# Editing a two-helix minibinder against a Hyphomicrobiales lipoprotein

The surface covered here is a largely greasy helical patch on a lipoprotein from Hyphomicrobiales, flanked by loops that add an exposed tryptophan and some positive charge. The binder is a 64-residue minibinder: two helices joined by a short loop. Everything below, structures and outcomes alike, comes from a structural model, so treat the effects as plausible but untested predictions.

Target sequence: MTLAKGPLFLLVLTALALTSCQSDDKPPQPRFTSDASGSQVGKASQREGQYFIEFRSRYALTYGHTYAVFGRLNKAGGMINPQVAGLAPASADAAPYVLGHFIPVPATTGATDGDLEEAYRSASWRILLTEAEYNKTVAFIRQLQAKSKLWQATVDNCNNFVGEIAGSMGYKTPSIWLRPQEFITKLREMNT

Starting binder sequence: SKKEKLKKLFKKAKKIHNKEMKRLDEKEEEKGEPLKEEDIVEVYEEFFKEREKVREEILKVLKN

Here is the predicted structure of the unmutated complex.
Amino acid sequence: MTLAKGPLFLLVLTALALTSCQSDDKPPQPRFTSDASGSQVGKASQREGQYFIEFRSRYALTYGHTYAVFGRLNKAGGMINPQVAGLAPASADAAPYVLGHFIPVPATTGATDGDLEEAYRSASWRILLTEAEYNKTVAFIRQLQAKSKLWQATVDNCNNFVGEIAGSMGYKTPSIWLRPQEFITKLREMNT
Amino acid sequence: SKKEKLKKLFKKAKKIHNKEMKRLDEKEEEKGEPLKEEDIVEVYEEFFKEREKVREEILKVLKN
């Protein structure tokens, strides 16, 4: 992934730093939403320590972000120290994000600002897992994180990253061209 | 300078990106429903030549 373009990435990083313009990224109201709480929370959520993965989208910049939240639940269905995996530009600045629509940019594979903030959530699908299913999924996530070095809006984006996780679990996955909110909405609809 | 060339090219890139995103938003509003893949690809193709021209200019500056 970093083949043949090392000096290019160094120059890109320098250029992005020089043109860095922070935008006010306050979340807008949802344009179109699915039921954000489509998970089966009833009896399963009453078991403290229940394992889960939640595919989620949030408002971000001009397009949005898709990612996975995973961990364990308390009896009320609240997350206990959740972990986040998702593919995004390594820099939170608007310039690297815009540039990533033109050329590949360095990626981060963990949590980004807003991932766990309810006001930013635009769609989600929570799936309750056995311990064995959870361990298998987390192992896949870690392998995917380790190999994912670059972000690019049309070929190696946040939707593709989540789609690979969902696919590893046996789910049908929608087109990575979809906007993040619709990607998560369709992901849930295709598998429920 | 290379720095000044890149600043100008990033401003061009940002304008193209913002126009494309606005076009997506307008298309969703016109349809009254979330865009399908074909709608998004159509908008992407409307801006493809303009985007490719700026992309090539950015790469040229970065290689020199």

In the starting model, helix 1 of the binder ran along target residues L16, Y97, V98, L99, H101 and F102. Near its end, binder D25 and E28 formed salt bridges with target R179, and E28 also reached target R31. Helix 2 placed I40, V41 and Y44 around target W177, while R51, V54 and R55 sat against target F102. Each design below was compared with the parent sequence, meaning the best one so far.

## A13S

The first replacement put serine in place of alanine at position 13, in helix 1. It was predicted to impair binding severely, and the parent sequence stayed as it was. A13 had rested against target F102; with S13, the model offered no placement it could trust. A likely reason is polarity: serine brings a hydroxyl to a spot where a small nonpolar side chain had faced an aromatic ring.

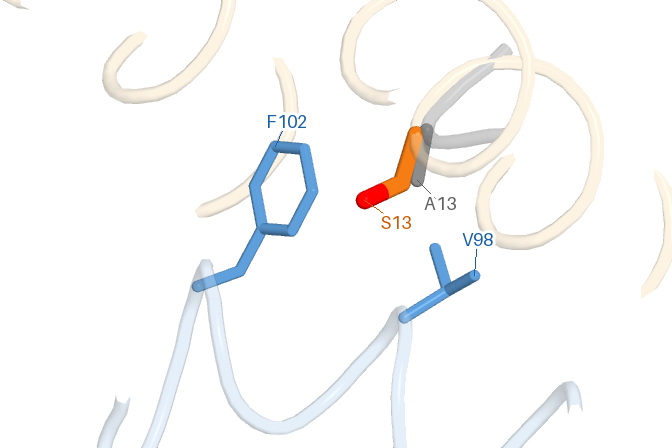
Close-up of A13S laid onto the earlier design's pose, with the old side chain gray, the new one orange and target residues V98 and F102 blue. Dashes in these pictures mark polar contacts in a single prediction; some don't hold up in repeat predictions, and the text doesn't count them.

## D25R

Next, the aspartate near the end of helix 1 became arginine. This design ranked far lower than the parent sequence and was not kept. D25 had made a salt bridge with target R179, and the variant had no reliable pose to show what replaced it. Charge offers the simplest inference: an arginine there would repel the target's arginine instead of pairing with it.

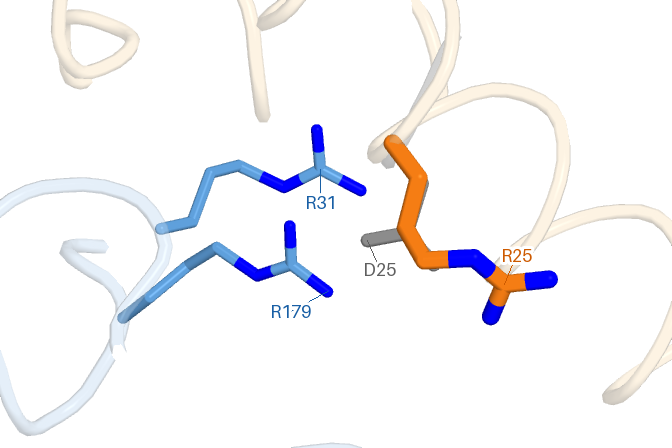
Close-up of D25R laid onto the earlier design's pose, with target residues R31 and R179.

## V41E

In helix 2, valine 41 was replaced by glutamate. The design underperformed the parent sequence in silico by a wide margin, so V41 remained. That valine had touched target W177. A negative charge beside an aromatic ring may have been a cost, but without a dependable pose for E41 the contacts cannot settle the matter.

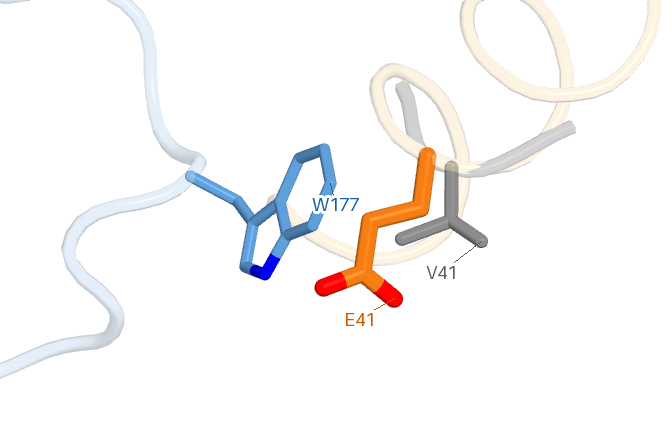
Close-up of V41E laid onto the earlier design's pose, with target residue W177.

## K14L, H17F and V41E

This design combined two replacements in helix 1, K14L and H17F, with V41E in helix 2. Together they were predicted to improve binding, and all three were carried into the new parent sequence.

K14 had made only marginal contact with target V98, whereas L14 settled against it. H17 had hydrogen-bonded to target T62 and touched Y97, V98 and H101; F17 gave up T62 but kept the other three. E41 still lay against target W177, so the glutamate that fared badly alone was tolerated in this company. Elsewhere, I58 gained target I103, while M21 lost T62 and L62 lost V12. The gain plausibly reflects more nonpolar surface facing a nonpolar patch, though the three edits were not separated.

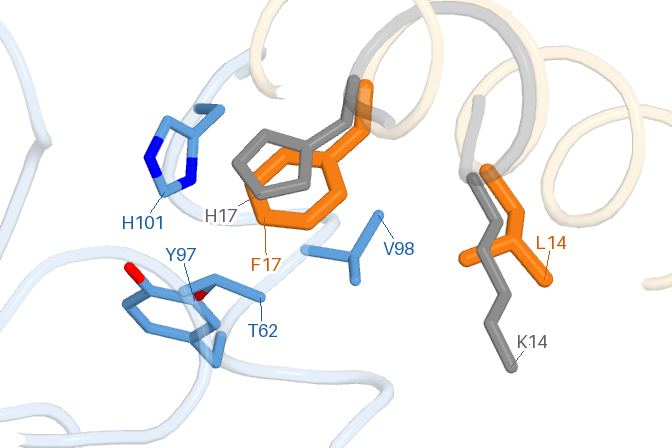
Close-up of K14L and H17F, with target residues T62, Y97, V98 and H101.

## F10L, E29Y and E33S

Here F10L and E29Y changed helix 1, and E33S changed the loop. The combination was expected to reduce affinity greatly, and none of it was kept. F10 had covered target A95, V98 and L99; L10 held only L99. Position 29 had no steady target contact before or after, and E33 lost a marginal touch on target F32. I58 picked up L99. The smaller, non-aromatic leucine may have covered less of the patch, but the bundle does not isolate its effect.

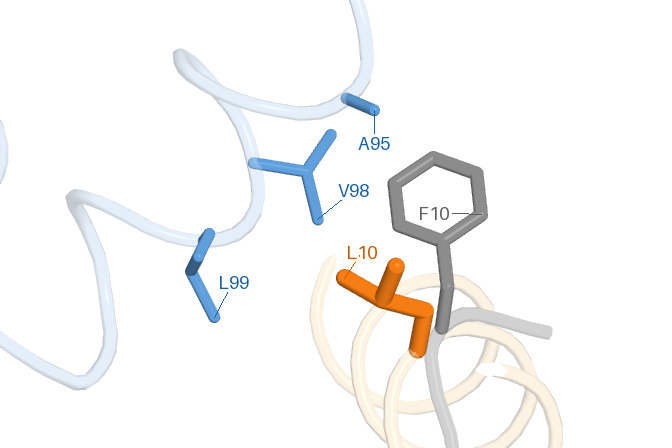
Close-up of F10L, with target residues A95, V98 and L99.

## R51L

Arginine 51, in helix 2, was replaced by leucine. The design ranked far below the parent sequence, which kept its arginine. R51 had lain along target F102, and no trustworthy pose emerged for L51. Since leucine is itself nonpolar, grease alone does not seem to be what this position supplies; the arginine's charge or greater length may matter.

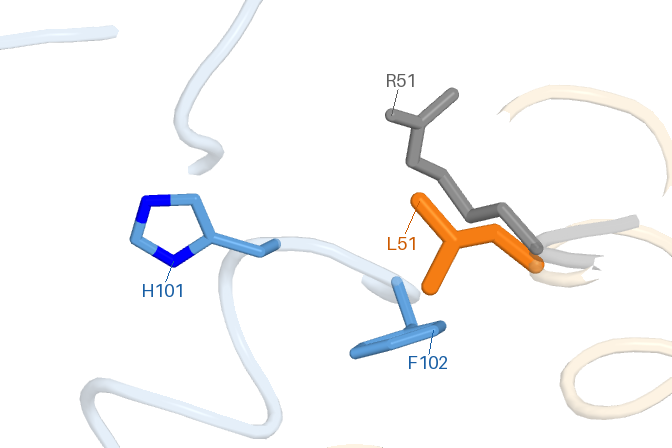
Close-up of R51L laid onto the earlier design's pose, with target residues H101 and F102.

## F17L

Phenylalanine 17, now part of the parent sequence, was replaced by leucine. The two were predicted to bind about equally well, so F17 stayed. L17 kept target V98 and H101 but released Y97. Meanwhile I58 gained F102, and E37 lost its hydrogen bond to target S175. Both side chains are nonpolar, which may be why the swap made so little difference.

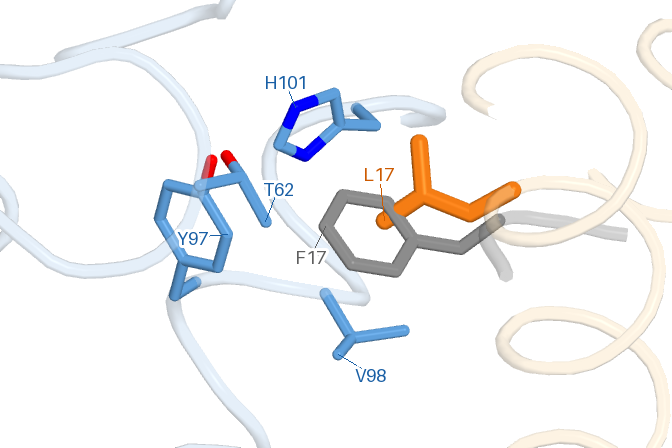
Close-up of F17L, with target residues T62, Y97, V98 and H101.

## D25F

Position 25 was tested again, this time with phenylalanine. The design was predicted to impair binding, though less drastically than the earlier arginine, and D25 was retained. The salt bridge with target R179 disappeared, leaving F25 only slight contact with T62 and R179. The whole pose shifted, and L24 moved against target Y63. The likely cost was the loss of a negative charge opposite the target's arginine.

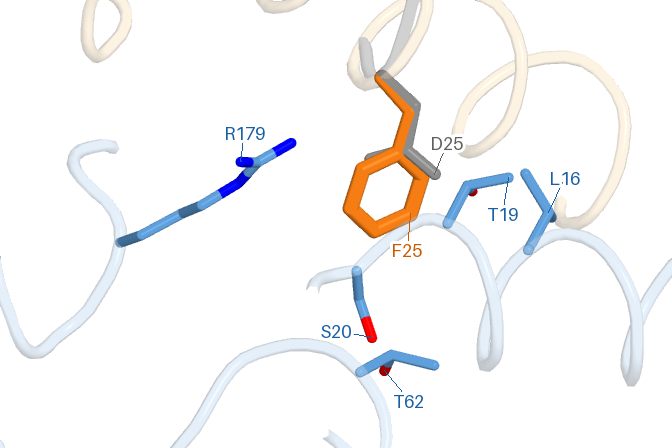
Close-up of D25F with the old binder laid onto the new pose, and target residues L16, T19, S20, T62 and R179.

## F17W, E37L and R51V

One replacement in helix 1, F17W, was joined by two in helix 2, E37L and R51V. The trio underperformed heavily in silico and was discarded.

The contacts do not account for this. W17 kept target Y97, V98 and H101 and added a hydrogen bond to H101. L37 lost the hydrogen bond to target S175 but gained W177, V51 still met F102, and F48 reached T154 and W177. Removing the arginine at 51 is a reasonable suspect, given how R51L fared, but this design cannot single it out.

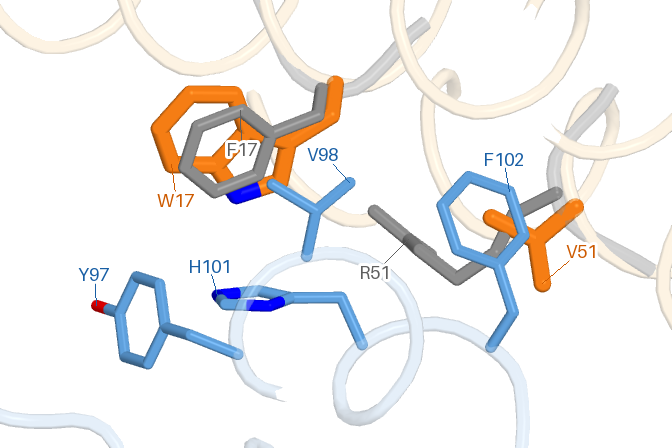
Close-up of F17W and R51V with the old binder laid onto the new pose, and target residues Y97, V98, H101 and F102.

## E28R

Glutamate 28, one helical turn beyond D25, was replaced by arginine. Predicted binding fell sharply, and the parent sequence was unchanged. E28 had formed a salt bridge with target R179 and touched F32; R28 yielded no reliable pose. As at position 25, the probable problem is positive charge set against positive charge.

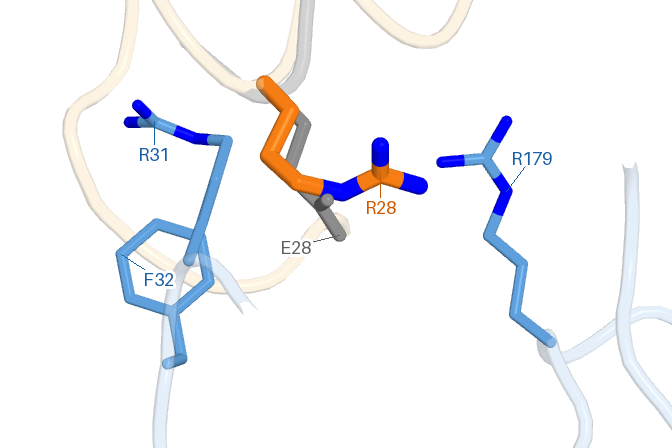
Close-up of E28R laid onto the earlier design's pose, with target residues R31, F32 and R179.

## P34N

In the loop between the helices, proline 34 became asparagine. This design ranked lower than the parent sequence, and the proline stayed. P34 had touched target F32 and E182, while N34 had no steady contact. Nearby residues adjusted: E28 packed against R179, and E37 moved its hydrogen bond from the side chain of S175 to that residue's backbone and met L178. Those changes evidently did not compensate in the model, perhaps because polar asparagine was a poorer neighbor for F32.

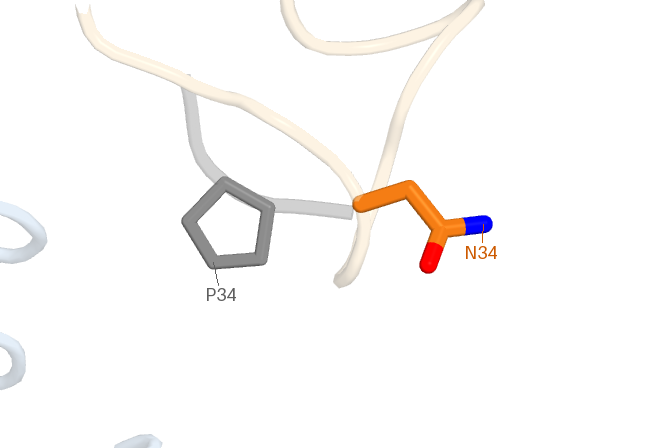
Close-up of P34N with the old binder laid onto the new pose, where no target residue is close enough to be drawn.

## R55Y

Arginine 55, one turn along helix 2 from R51, was replaced by tyrosine. It was expected to reduce affinity by a large amount and was not adopted. R55 had hydrogen-bonded to the backbone of target F102 and packed against its ring. Y55 did neither, resting on I103 instead, where I58 and L59 lost their contacts. E37 also lost S175, although D25 gained a salt bridge with target R31. Tyrosine has no positive charge and, in this pose, did not replace the arginine's hydrogen bond.

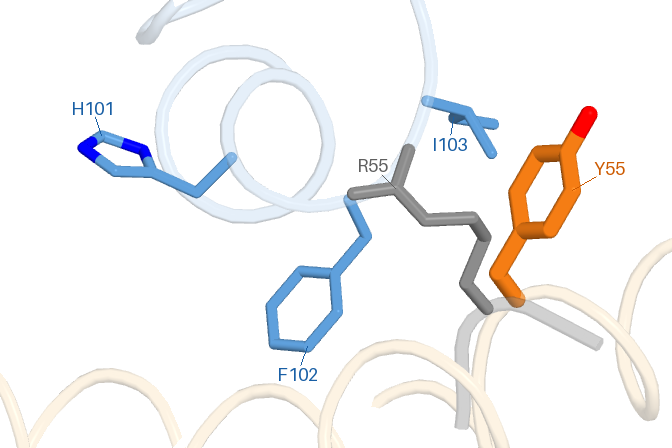
Close-up of R55Y, with target residues H101, F102 and I103.

## E33Y

Loop residue E33 was replaced by tyrosine. The design ranked far lower, and the glutamate was kept. On paper the new side chain looked productive: Y33 hydrogen-bonded to target Q181 and packed on it, where E33 had only grazed F32. E37 also gained L178 and a salt bridge with target K186. But the pose shifted and D25 lost its salt bridge with R179. The bulky ring may have gained its own contact at the expense of that charge pair.

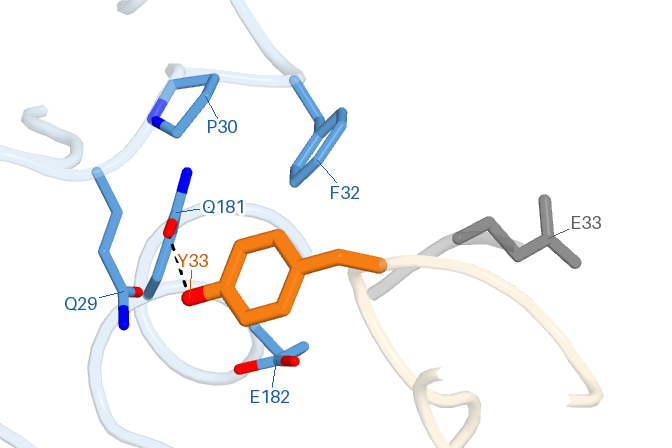
Close-up of E33Y with the old binder laid onto the new pose, and target residues Q29, P30, F32, Q181 and E182.

## I16F, L24Y and E41M

This design changed I16F and L24Y in helix 1 and E41M in helix 2. It was predicted to impair binding, and the parent sequence stood. F16 still met target F102, M41 still met W177, and Y24 made only slight contact with Y63 and R179. I58 gained F102, while L14 lost V98. That lost nonpolar contact may have contributed, but the edits cannot be told apart.

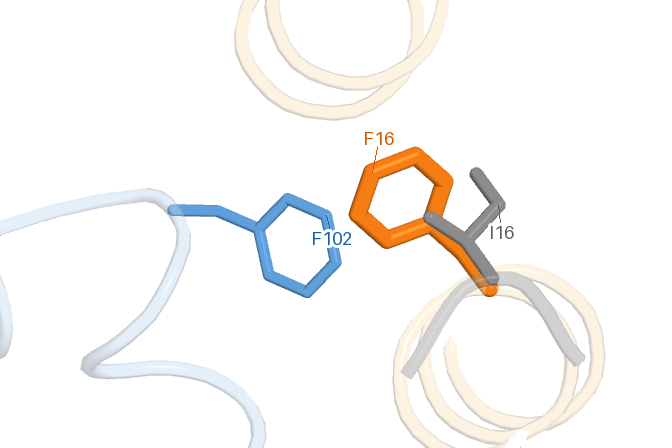
Close-up of I16F with the old binder laid onto the new pose, and target residue F102.

## E52D

Glutamate 52, in helix 2, was shortened to aspartate. The design outperformed the parent sequence in silico, and D52 was carried forward. Neither side chain had a steady target contact, and the only recorded change was a loss: E37 no longer hydrogen-bonded to S175. The contacts do not explain the improvement.

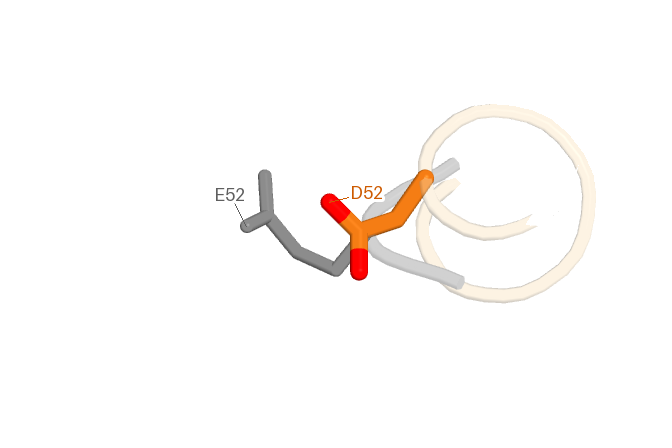
Close-up of E52D, where no target residue is close enough to be drawn.

## E20Y

Glutamate 20, in helix 1, was replaced by tyrosine. It ranked higher than the parent sequence, and Y20 was kept. Position 20 had no steady target contact with either residue. Other parts of the binder did change: F48 now packed on target T154 and W177, and R51 on H101, while E28 lost R31. Any benefit was therefore probably indirect, and how Y20 produced it is unclear.

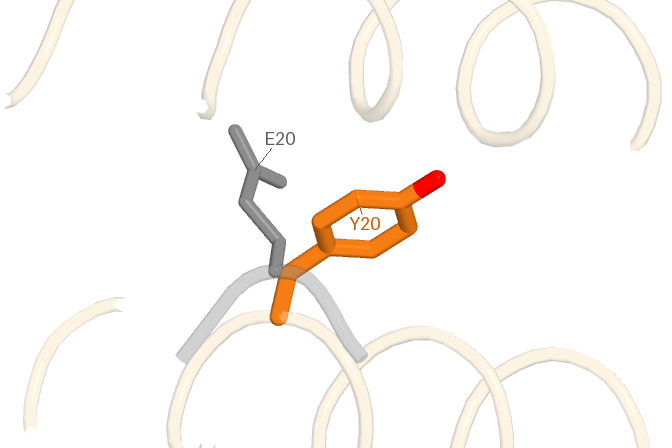
Close-up of E20Y, where no target residue is close enough to be drawn.

## E28K

Position 28 was revisited with lysine. The design was expected to reduce affinity, and E28 remained. The salt bridge with target R179 vanished, K28 had no steady contact, and F10 lost L99. The inference drawn for E28R fits here too: a positive side chain cannot pair with the target's arginine.

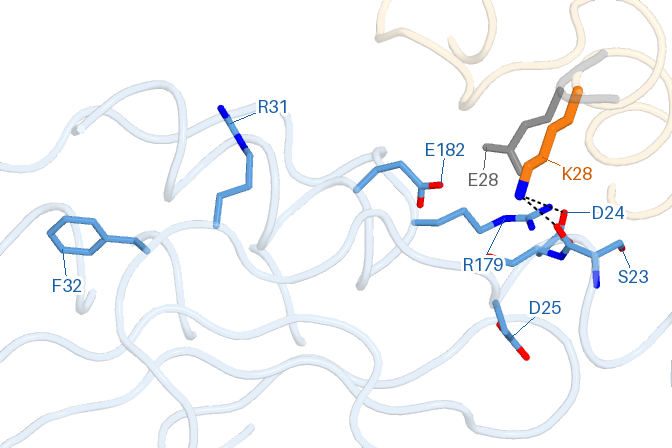
Close-up of E28K, with target residues S23, D24, D25, R31, F32, R179 and E182.

## L14W, D25R and E37F

This design joined L14W and D25R in helix 1 with E37F in helix 2. It ranked far below the parent sequence, which was left unchanged. W14 kept target V98 but lost L16, R25 lost the salt bridge with R179, and F37 held S175 and added W177. F10 lost V98 and P34 lost E182. Reversing the charge at 25 is the likeliest contributor, since D25R also fared very poorly alone, but the shares of the other two are unknown.

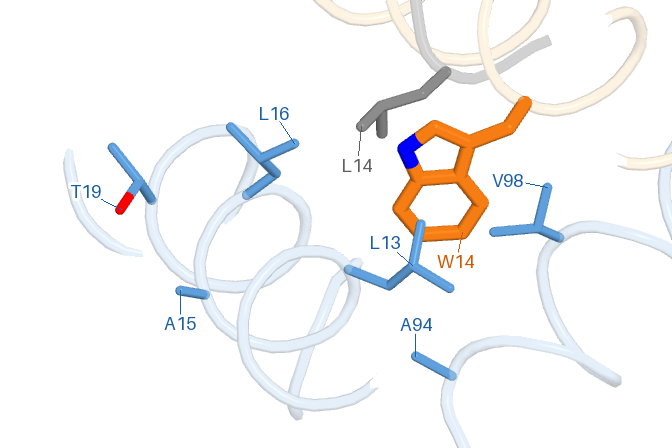
Close-up of L14W, with target residues L13, A15, L16, T19, A94 and V98.

## The resulting design

The best design carried K14L, H17F, E20Y, V41E and E52D, and was predicted to bind far better than the starting sequence.

Final binder sequence: SKKEKLKKLFKKALKIFNKYMKRLDEKEEEKGEPLKEEDIEEVYEEFFKERDKVREEILKVLKN

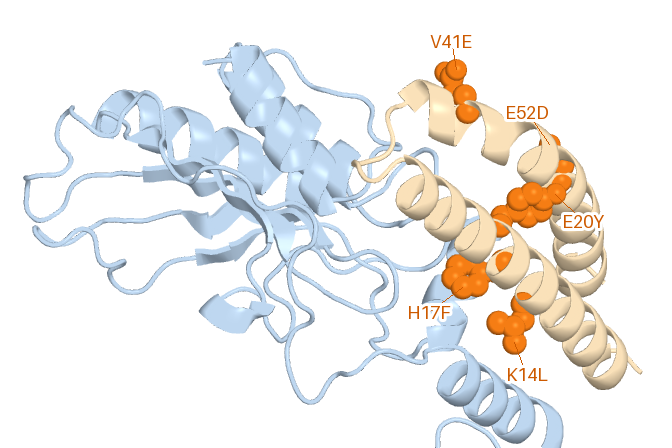
The whole final complex, with the target pale blue, the binder pale orange and the side chains that differ from the start shown as orange spheres.

## What this target wants from a binder

The predictions favor a greasy helix 1 facing the target's helical patch. F10, L14 and F17 cover target residues such as L16, V98 and L99, and position 17 accepted leucine about as well as phenylalanine. Position 13, against target F102, favors a small nonpolar residue; even serine was predicted to be costly.

At the end of helix 1, positions 25 and 28 favor acids, which pair with target R179. Arginine or lysine should be avoided there, and phenylalanine at 25 also ranked lower. In the loop, P34 is worth keeping, and tyrosine at 33 is best avoided despite the contacts it gained.

On helix 2, the predictions favor arginine at 51 and 55, beside target F102; leucine at 51 and tyrosine at 55 both ranked far lower. I40, Y44 and F48 surround target W177. Glutamate at 41 is less clear-cut, since it did poorly alone but was part of a successful combination. Finally, E52D and E20Y improved the predictions without touching the target, so positions away from the interface deserve testing too, even when the contacts cannot say why they help.